The binder covered a patch where an exposed hydrophobic stretch of helix lay beside charged side chains, a short strand and a loop. This surface belonged to a bacterial polymerase nucleotidyl transferase domain-containing protein.

Target sequence: MIVKLNIDKNKLDKFCKENNIKKLSFFGSILTDKFTDASDIDILVEFKKDHKPGFLGMAKMERELSEFLNIKIDLKTIEELSQHIRESIVQEAEVKYG

Starting binder, an 81-residue minibinder: MDIRELIREIRRLDEMMKQGEFSEEIIRLMRKIIYFLEEILSSGNPPDEDDILYMDLKFVYKRLKRYLDSYEEYEEIEENQ

All structures and binding effects were computed, and none was tested experimentally. Each variant was made from, and compared with, the best design so far, called the reference. Residues belong to the binder unless assigned to the target.

The interaction between the target and the p.Asp56Glu + p.Leu57Arg + p.Tyr74Leu variant was predicted to be essentially unaffected. On helix 3, Glu56 kept the aspartate's salt bridge to target Arg63 and its packing against target Lys60. Leu57 had only grazed the target, and neither Arg57 nor either residue at 74 made steady contact.

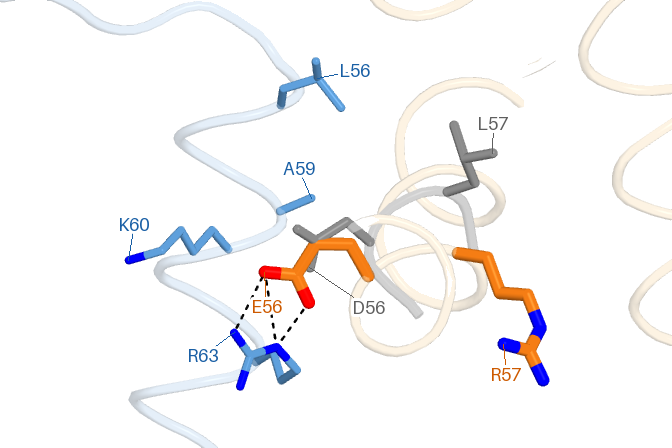
Close-up of p.Asp56Glu + p.Leu57Arg near target Leu56, Ala59, Lys60 and Arg63, with old side chains gray, new ones orange and target residues blue. The close-ups each come from a single predicted structure, whose polar contacts are dashed; the discussion ignores those that don't recur across predictions.

With p.Ile7Pro + p.Leu64Tyr + p.Tyr74Phe in place, the modelled binder appeared to underperform the reference badly. Tyr64 still lay against target Phe55, as leucine had, but Leu13 lost that ring. Proline may have distorted helix 1, or tyrosine crowded the site.

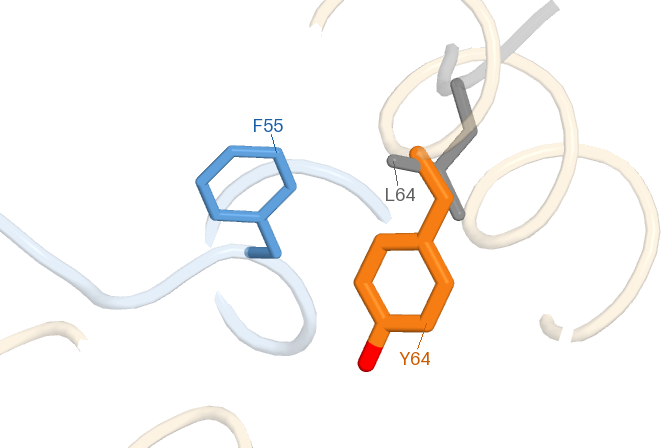
p.Leu64Tyr beside target Phe55.

Predicted engagement of the target by the p.Asp56Phe + p.Leu57Ala + p.Phe59Ile variant waned. Phe56 rested on target Ala59 and Lys60 but could not replace the salt bridge to target Arg63. Ile59 also left that arginine, touching target Ala59 and Glu62, so the neglected charge was a plausible cause.

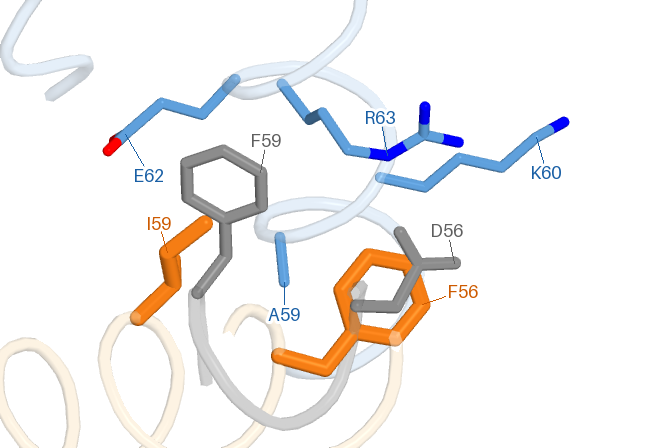
p.Asp56Phe + p.Phe59Ile with target Ala59, Lys60, Glu62 and Arg63.

Variant p.Asp14Gln + p.Lys62Glu was predicted to be strongly affinity-lowering, and no reliable complex emerged. Asp14, on helix 1, had hydrogen-bonded to the backbone of target Phe55 near the start of a helix, where a short acid is often favorable. Lys62 had paired with target Glu62, which a glutamate would probably repel.

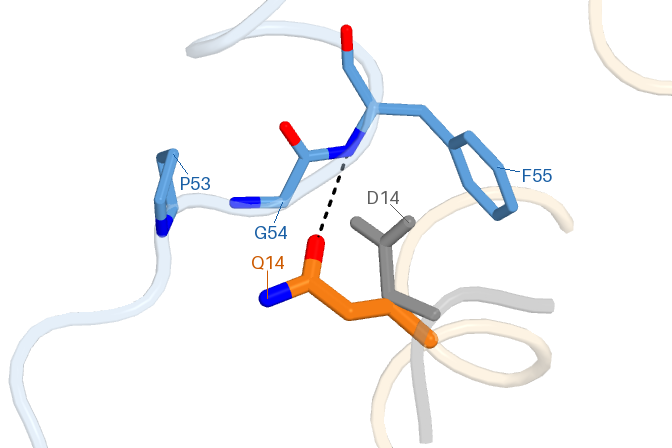
p.Asp14Gln near target Pro53, Gly54 and Phe55.

The p.Ile27Val + p.Asn45Thr change was modelled as roughly neutral for binding. Position 27 in helix 2 and position 45 in a loop had no stable target contact before or after.

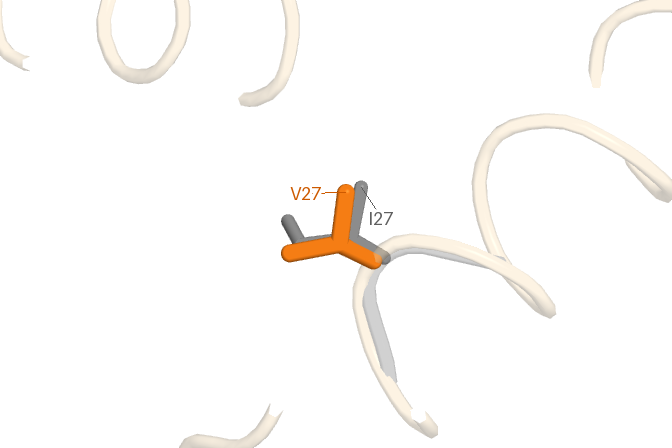
p.Ile27Val, with the old binder overlaid on the new pose and no target residue nearby.

The pair p.Leu13Lys + p.Asp56Phe was expected to weaken the complex greatly, and its binding mode could not be modelled with confidence. It put a charge where Leu13 had packed against target Phe55 and again removed the acid facing target Arg63. Phe56 had appeared in a milder loss, which cast suspicion on the lysine.

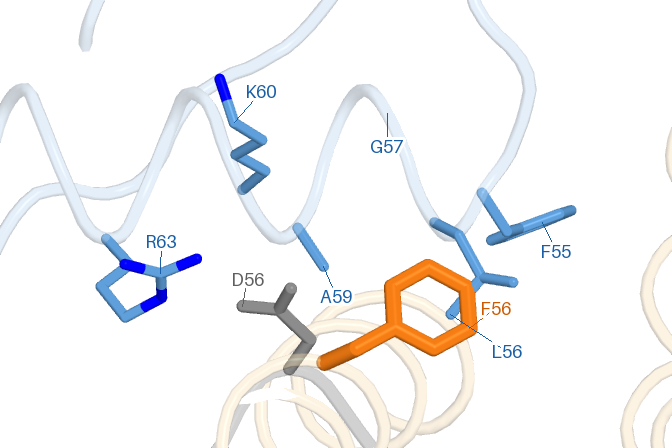
p.Asp56Phe, overlaid on the earlier pose, near target Phe55, Leu56, Ala59, Lys60 and Arg63.

The computed interaction between the target and the p.Leu37Ile + p.Tyr74Glu variant was about the same. Neither position, on helices 2 and 3 respectively, held the target with its old or new side chain.

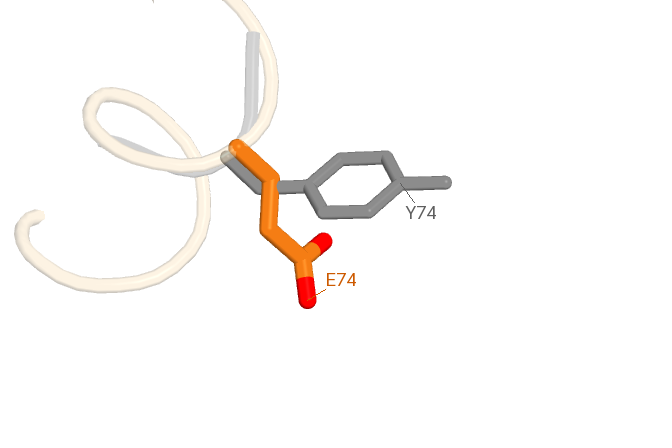
p.Tyr74Glu, with the old binder overlaid on the new pose and no target residue in range.

With p.Met17Tyr + p.Lys62Leu in place, the binder was predicted to fall short of the reference. Tyr17 kept methionine's contact with target Phe55, but Leu62 gave up the salt bridge to target Glu62. The binder shifted, Arg63 took over that acid, and Val60 came off target Phe55. Either added bulk or lost charge could have been responsible.

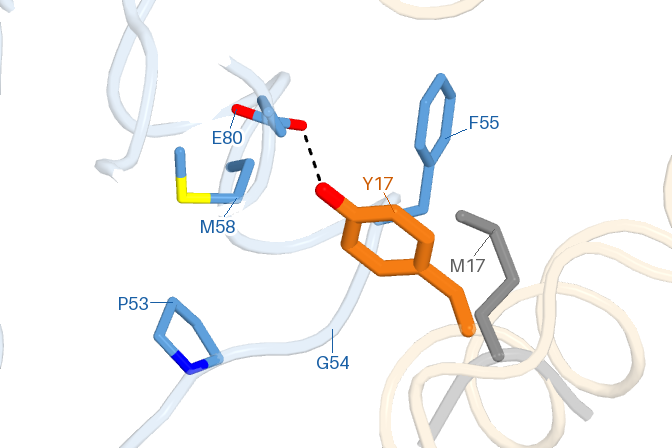
p.Met17Tyr near target Pro53, Gly54, Phe55 and Met58, with the old binder overlaid on the new pose.

Modelled engagement by the p.Asp14Leu + p.Leu64Tyr + p.Tyr67Pro variant fell sharply, leaving no credible docked structure. All three original residues had touched target Phe55. Leucine could not make Asp14's hydrogen bond, Tyr64 added bulk, and proline probably disrupted helix 3.

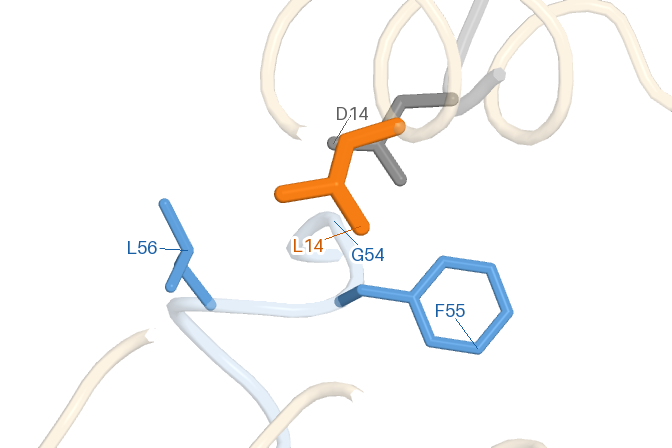
p.Asp14Leu, overlaid on the earlier pose, with target Gly54, Phe55 and Leu56.

Variant p.Ile10Pro + p.Leu13Met was also predicted to be severely affinity-lowering, with no dependable placement on the target. Ile10 had covered target Leu56, and Leu13 target Phe55. Methionine is a mild substitute for leucine, so proline within helix 1 was the likelier problem.

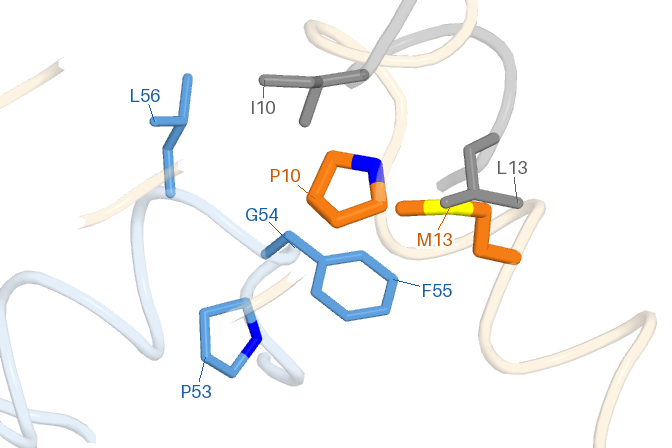
p.Ile10Pro + p.Leu13Met, overlaid on the earlier pose, near target Gly54, Phe55 and Leu56.

The p.Asn45Thr + p.Met55Ile change was predicted to help binding, and this variant became the reference. Ile55 packed against target Arg63 as methionine had, while the binder's own Arg63 gained a salt bridge to target Glu62. Thr45 made no steady contact and had appeared in a neutral variant. That pointed tentatively to the less flexible isoleucine.

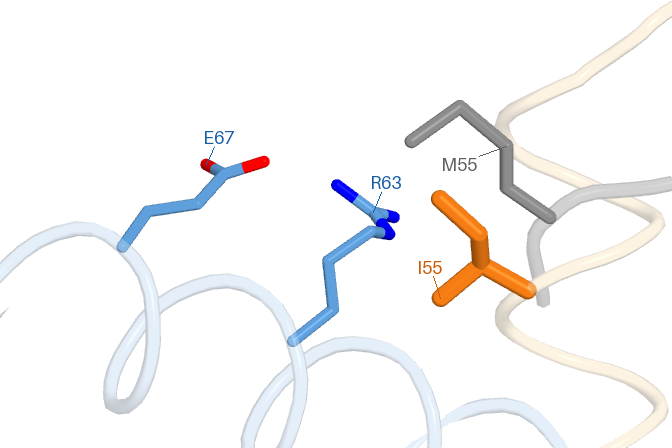
p.Met55Ile beside target Arg63 and Glu67.

The combination p.Ile52Pro + p.Tyr67His + p.Glu78Leu was expected to strengthen the complex, and all three mutations were carried forward. Tyr67 had no longer made steady contact in the reference, whereas His67 packed against target Phe55 and Glu80 and hydrogen-bonded to the latter. A small polar ring plausibly suited this border between hydrophobic and acidic surface. Pro52 kept isoleucine's contact with target Arg63, early in helix 3 where proline is more easily accommodated. Position 78 stayed clear of the target.

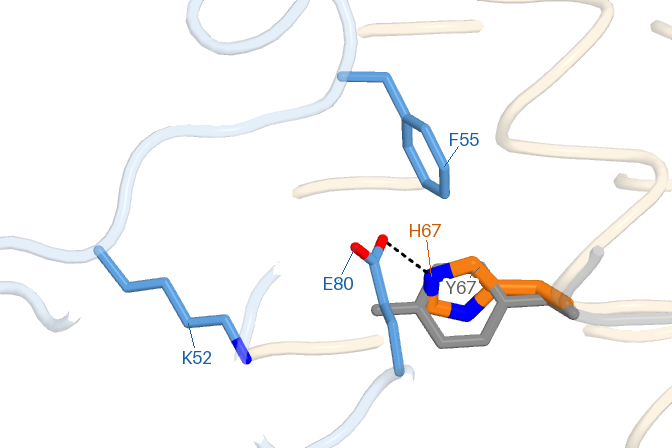
p.Tyr67His with target Lys52, Phe55 and Glu80.

The interaction between the target and the p.Leu13Phe + p.Val60Thr + p.Arg66Lys variant was predicted to suffer. Phe13 still met target Phe55, but polar Thr60 only brushed target Phe55 and Leu56, which valine had covered. Lys66 lost arginine's salt bridges to target Asp74 and Glu80 while remaining near the like charge of target Lys76. Both packing and charge pairing thus seemed poorer.

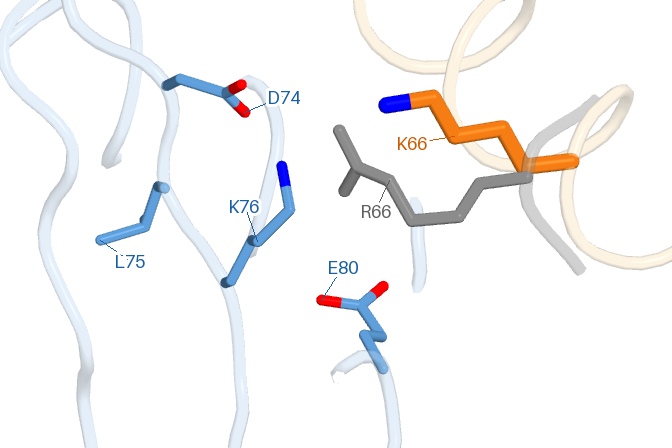
p.Arg66Lys near target Asp74, Leu75, Lys76 and Glu80.

With p.Phe59Leu + p.Ser70Asn in place, the modelled binder appeared to outbind the reference, and replaced it. Leu59 preserved phenylalanine's contacts with target Ala59, Glu62 and Arg63. Asn70 hydrogen-bonded to the backbone of target Glu80, which the shorter serine had not steadily reached, and Glu73 gained a hydrogen bond to target Ser82. This extension toward the target loop may have explained the gain, although neither mutation was tried alone.

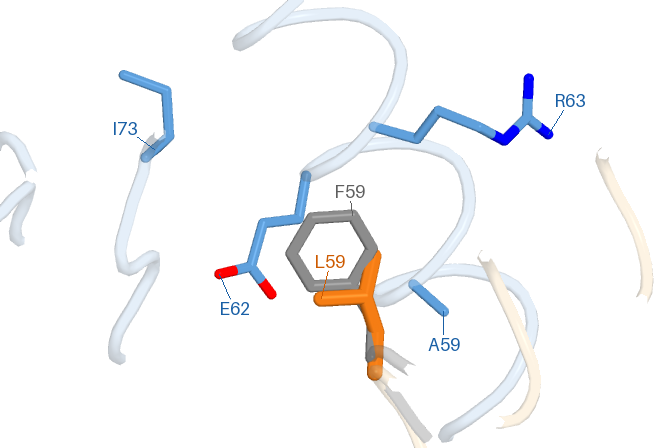
p.Phe59Leu among target Ala59, Glu62, Arg63 and Ile73.

Predicted engagement by the p.Asp56Glu + p.Val60Glu variant dropped steeply. Glu56 retained the salt bridge to target Arg63, as it had in an earlier neutral variant. Glu60 took valine's place against target Phe55 and Leu56 and hydrogen-bonded to the latter's backbone. That bond probably could not repay the cost of burying a charge.

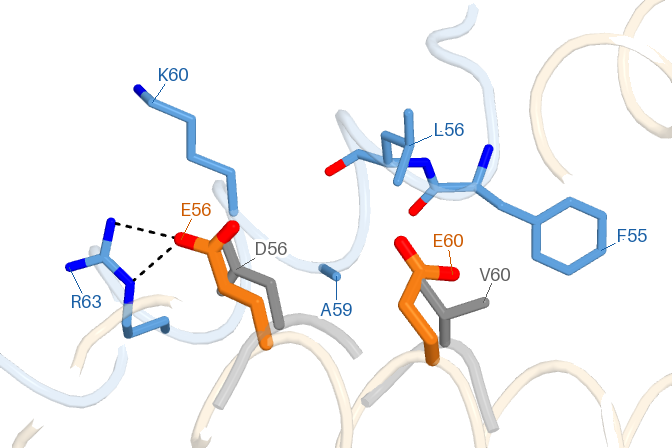
p.Asp56Glu + p.Val60Glu with target Phe55, Leu56, Ala59, Lys60 and Arg63.

Variant p.Leu29Tyr + p.Ile33Val was computed to be affinity-preserving. Both positions lay on helix 2 and remained outside the interface.

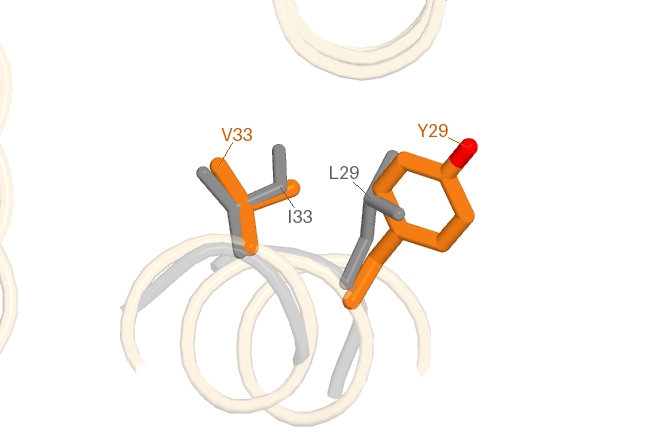
p.Leu29Tyr + p.Ile33Val, with no target residue close enough to draw.

The p.Arg11His + p.Tyr74Glu change was predicted to be about neutral for binding. Old and new side chains alike only skimmed the target, position 11 at its Leu56 and position 74 at its Gln83. Glu73 lost some loop contacts without evident cost.

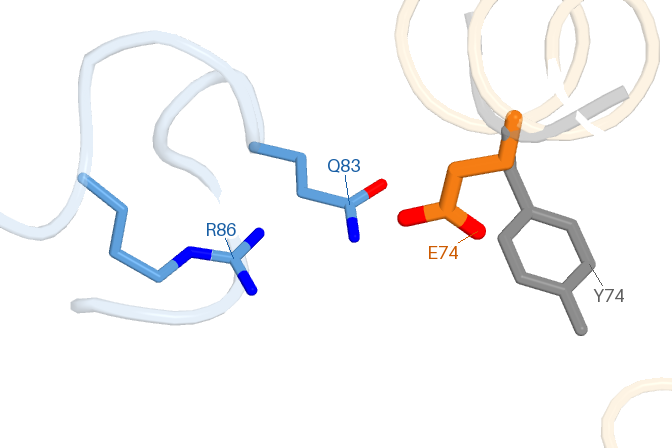
p.Tyr74Glu near target Gln83 and Arg86.

The pair p.Asp14His + p.Asp56Tyr was expected to weaken the complex substantially. His14 stayed against target Gly54 but lost the hydrogen bond to the backbone of target Phe55. Tyr56 made no lasting contact, forfeiting the salt bridge to target Arg63, and Leu59 also left that arginine. Two polar anchors had apparently gone at once.

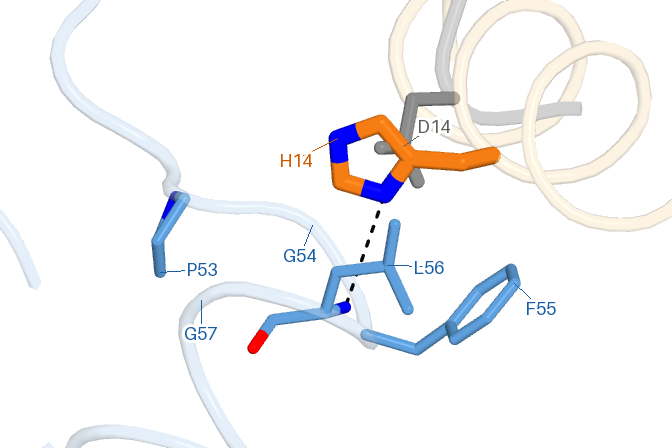
p.Asp14His near target Gly54, Phe55, Leu56 and Gly57.

The modelled interaction between the target and the p.Val60Leu + p.Leu64Met + p.Glu73Asp variant suffered. Leu60 kept target Phe55 but lost target Leu56, while Met64 packed much as leucine had. Asp73, presumably too short, lost all of glutamate's hydrogen bonds to target Ser82, Gln83 and His84.

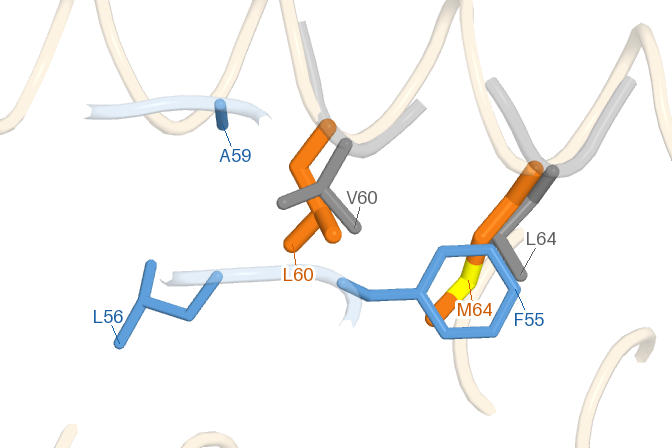
p.Val60Leu + p.Leu64Met with target Phe55, Leu56 and Ala59.

The best design overall carried p.Asn45Thr + p.Ile52Pro + p.Met55Ile + p.Phe59Leu + p.Tyr67His + p.Ser70Asn + p.Glu78Leu. It was predicted to bind far better than the starting binder, through a confidently modelled interface.

Final sequence: MDIRELIREIRRLDEMMKQGEFSEEIIRLMRKIIYFLEEILSSGTPPDEDDPLYIDLKLVYKRLKRHLDNYEEYEEILENQ

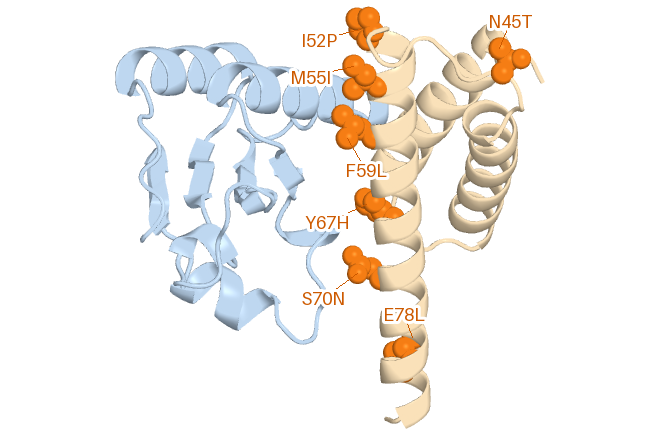
The final complex, with the target pale blue, the binder pale orange and side chains that differ from the start as orange spheres.

Although every variant combined mutations, the predictions together favored a hydrophobic cradle for target Phe55 and Leu56, made from Ile10, Leu13, Met17, Val60 and Leu64, with Asp14 bonding to the adjacent target backbone. Target Arg63 was best served by an acid at 56 and nonpolar packing from 52, 55 and 59. Lys62, Arg63 and Arg66 complemented target Glu62, Asp74 and Glu80. Toward the target loop, the models favored hydrogen-bonding side chains with enough reach: His67, Asn70 and Glu73.

Substitutions on helix 2 and at position 74 were tolerated. The changes to avoid, judged by the variants predicted to bind worse, were charged or polar residues at 13 or 60, extra bulk around target Phe55, loss of Asp14 or of the charges at 56 and 62, shorter side chains at 66 or 73, and proline at 7, 10 or 67 within the binding helices.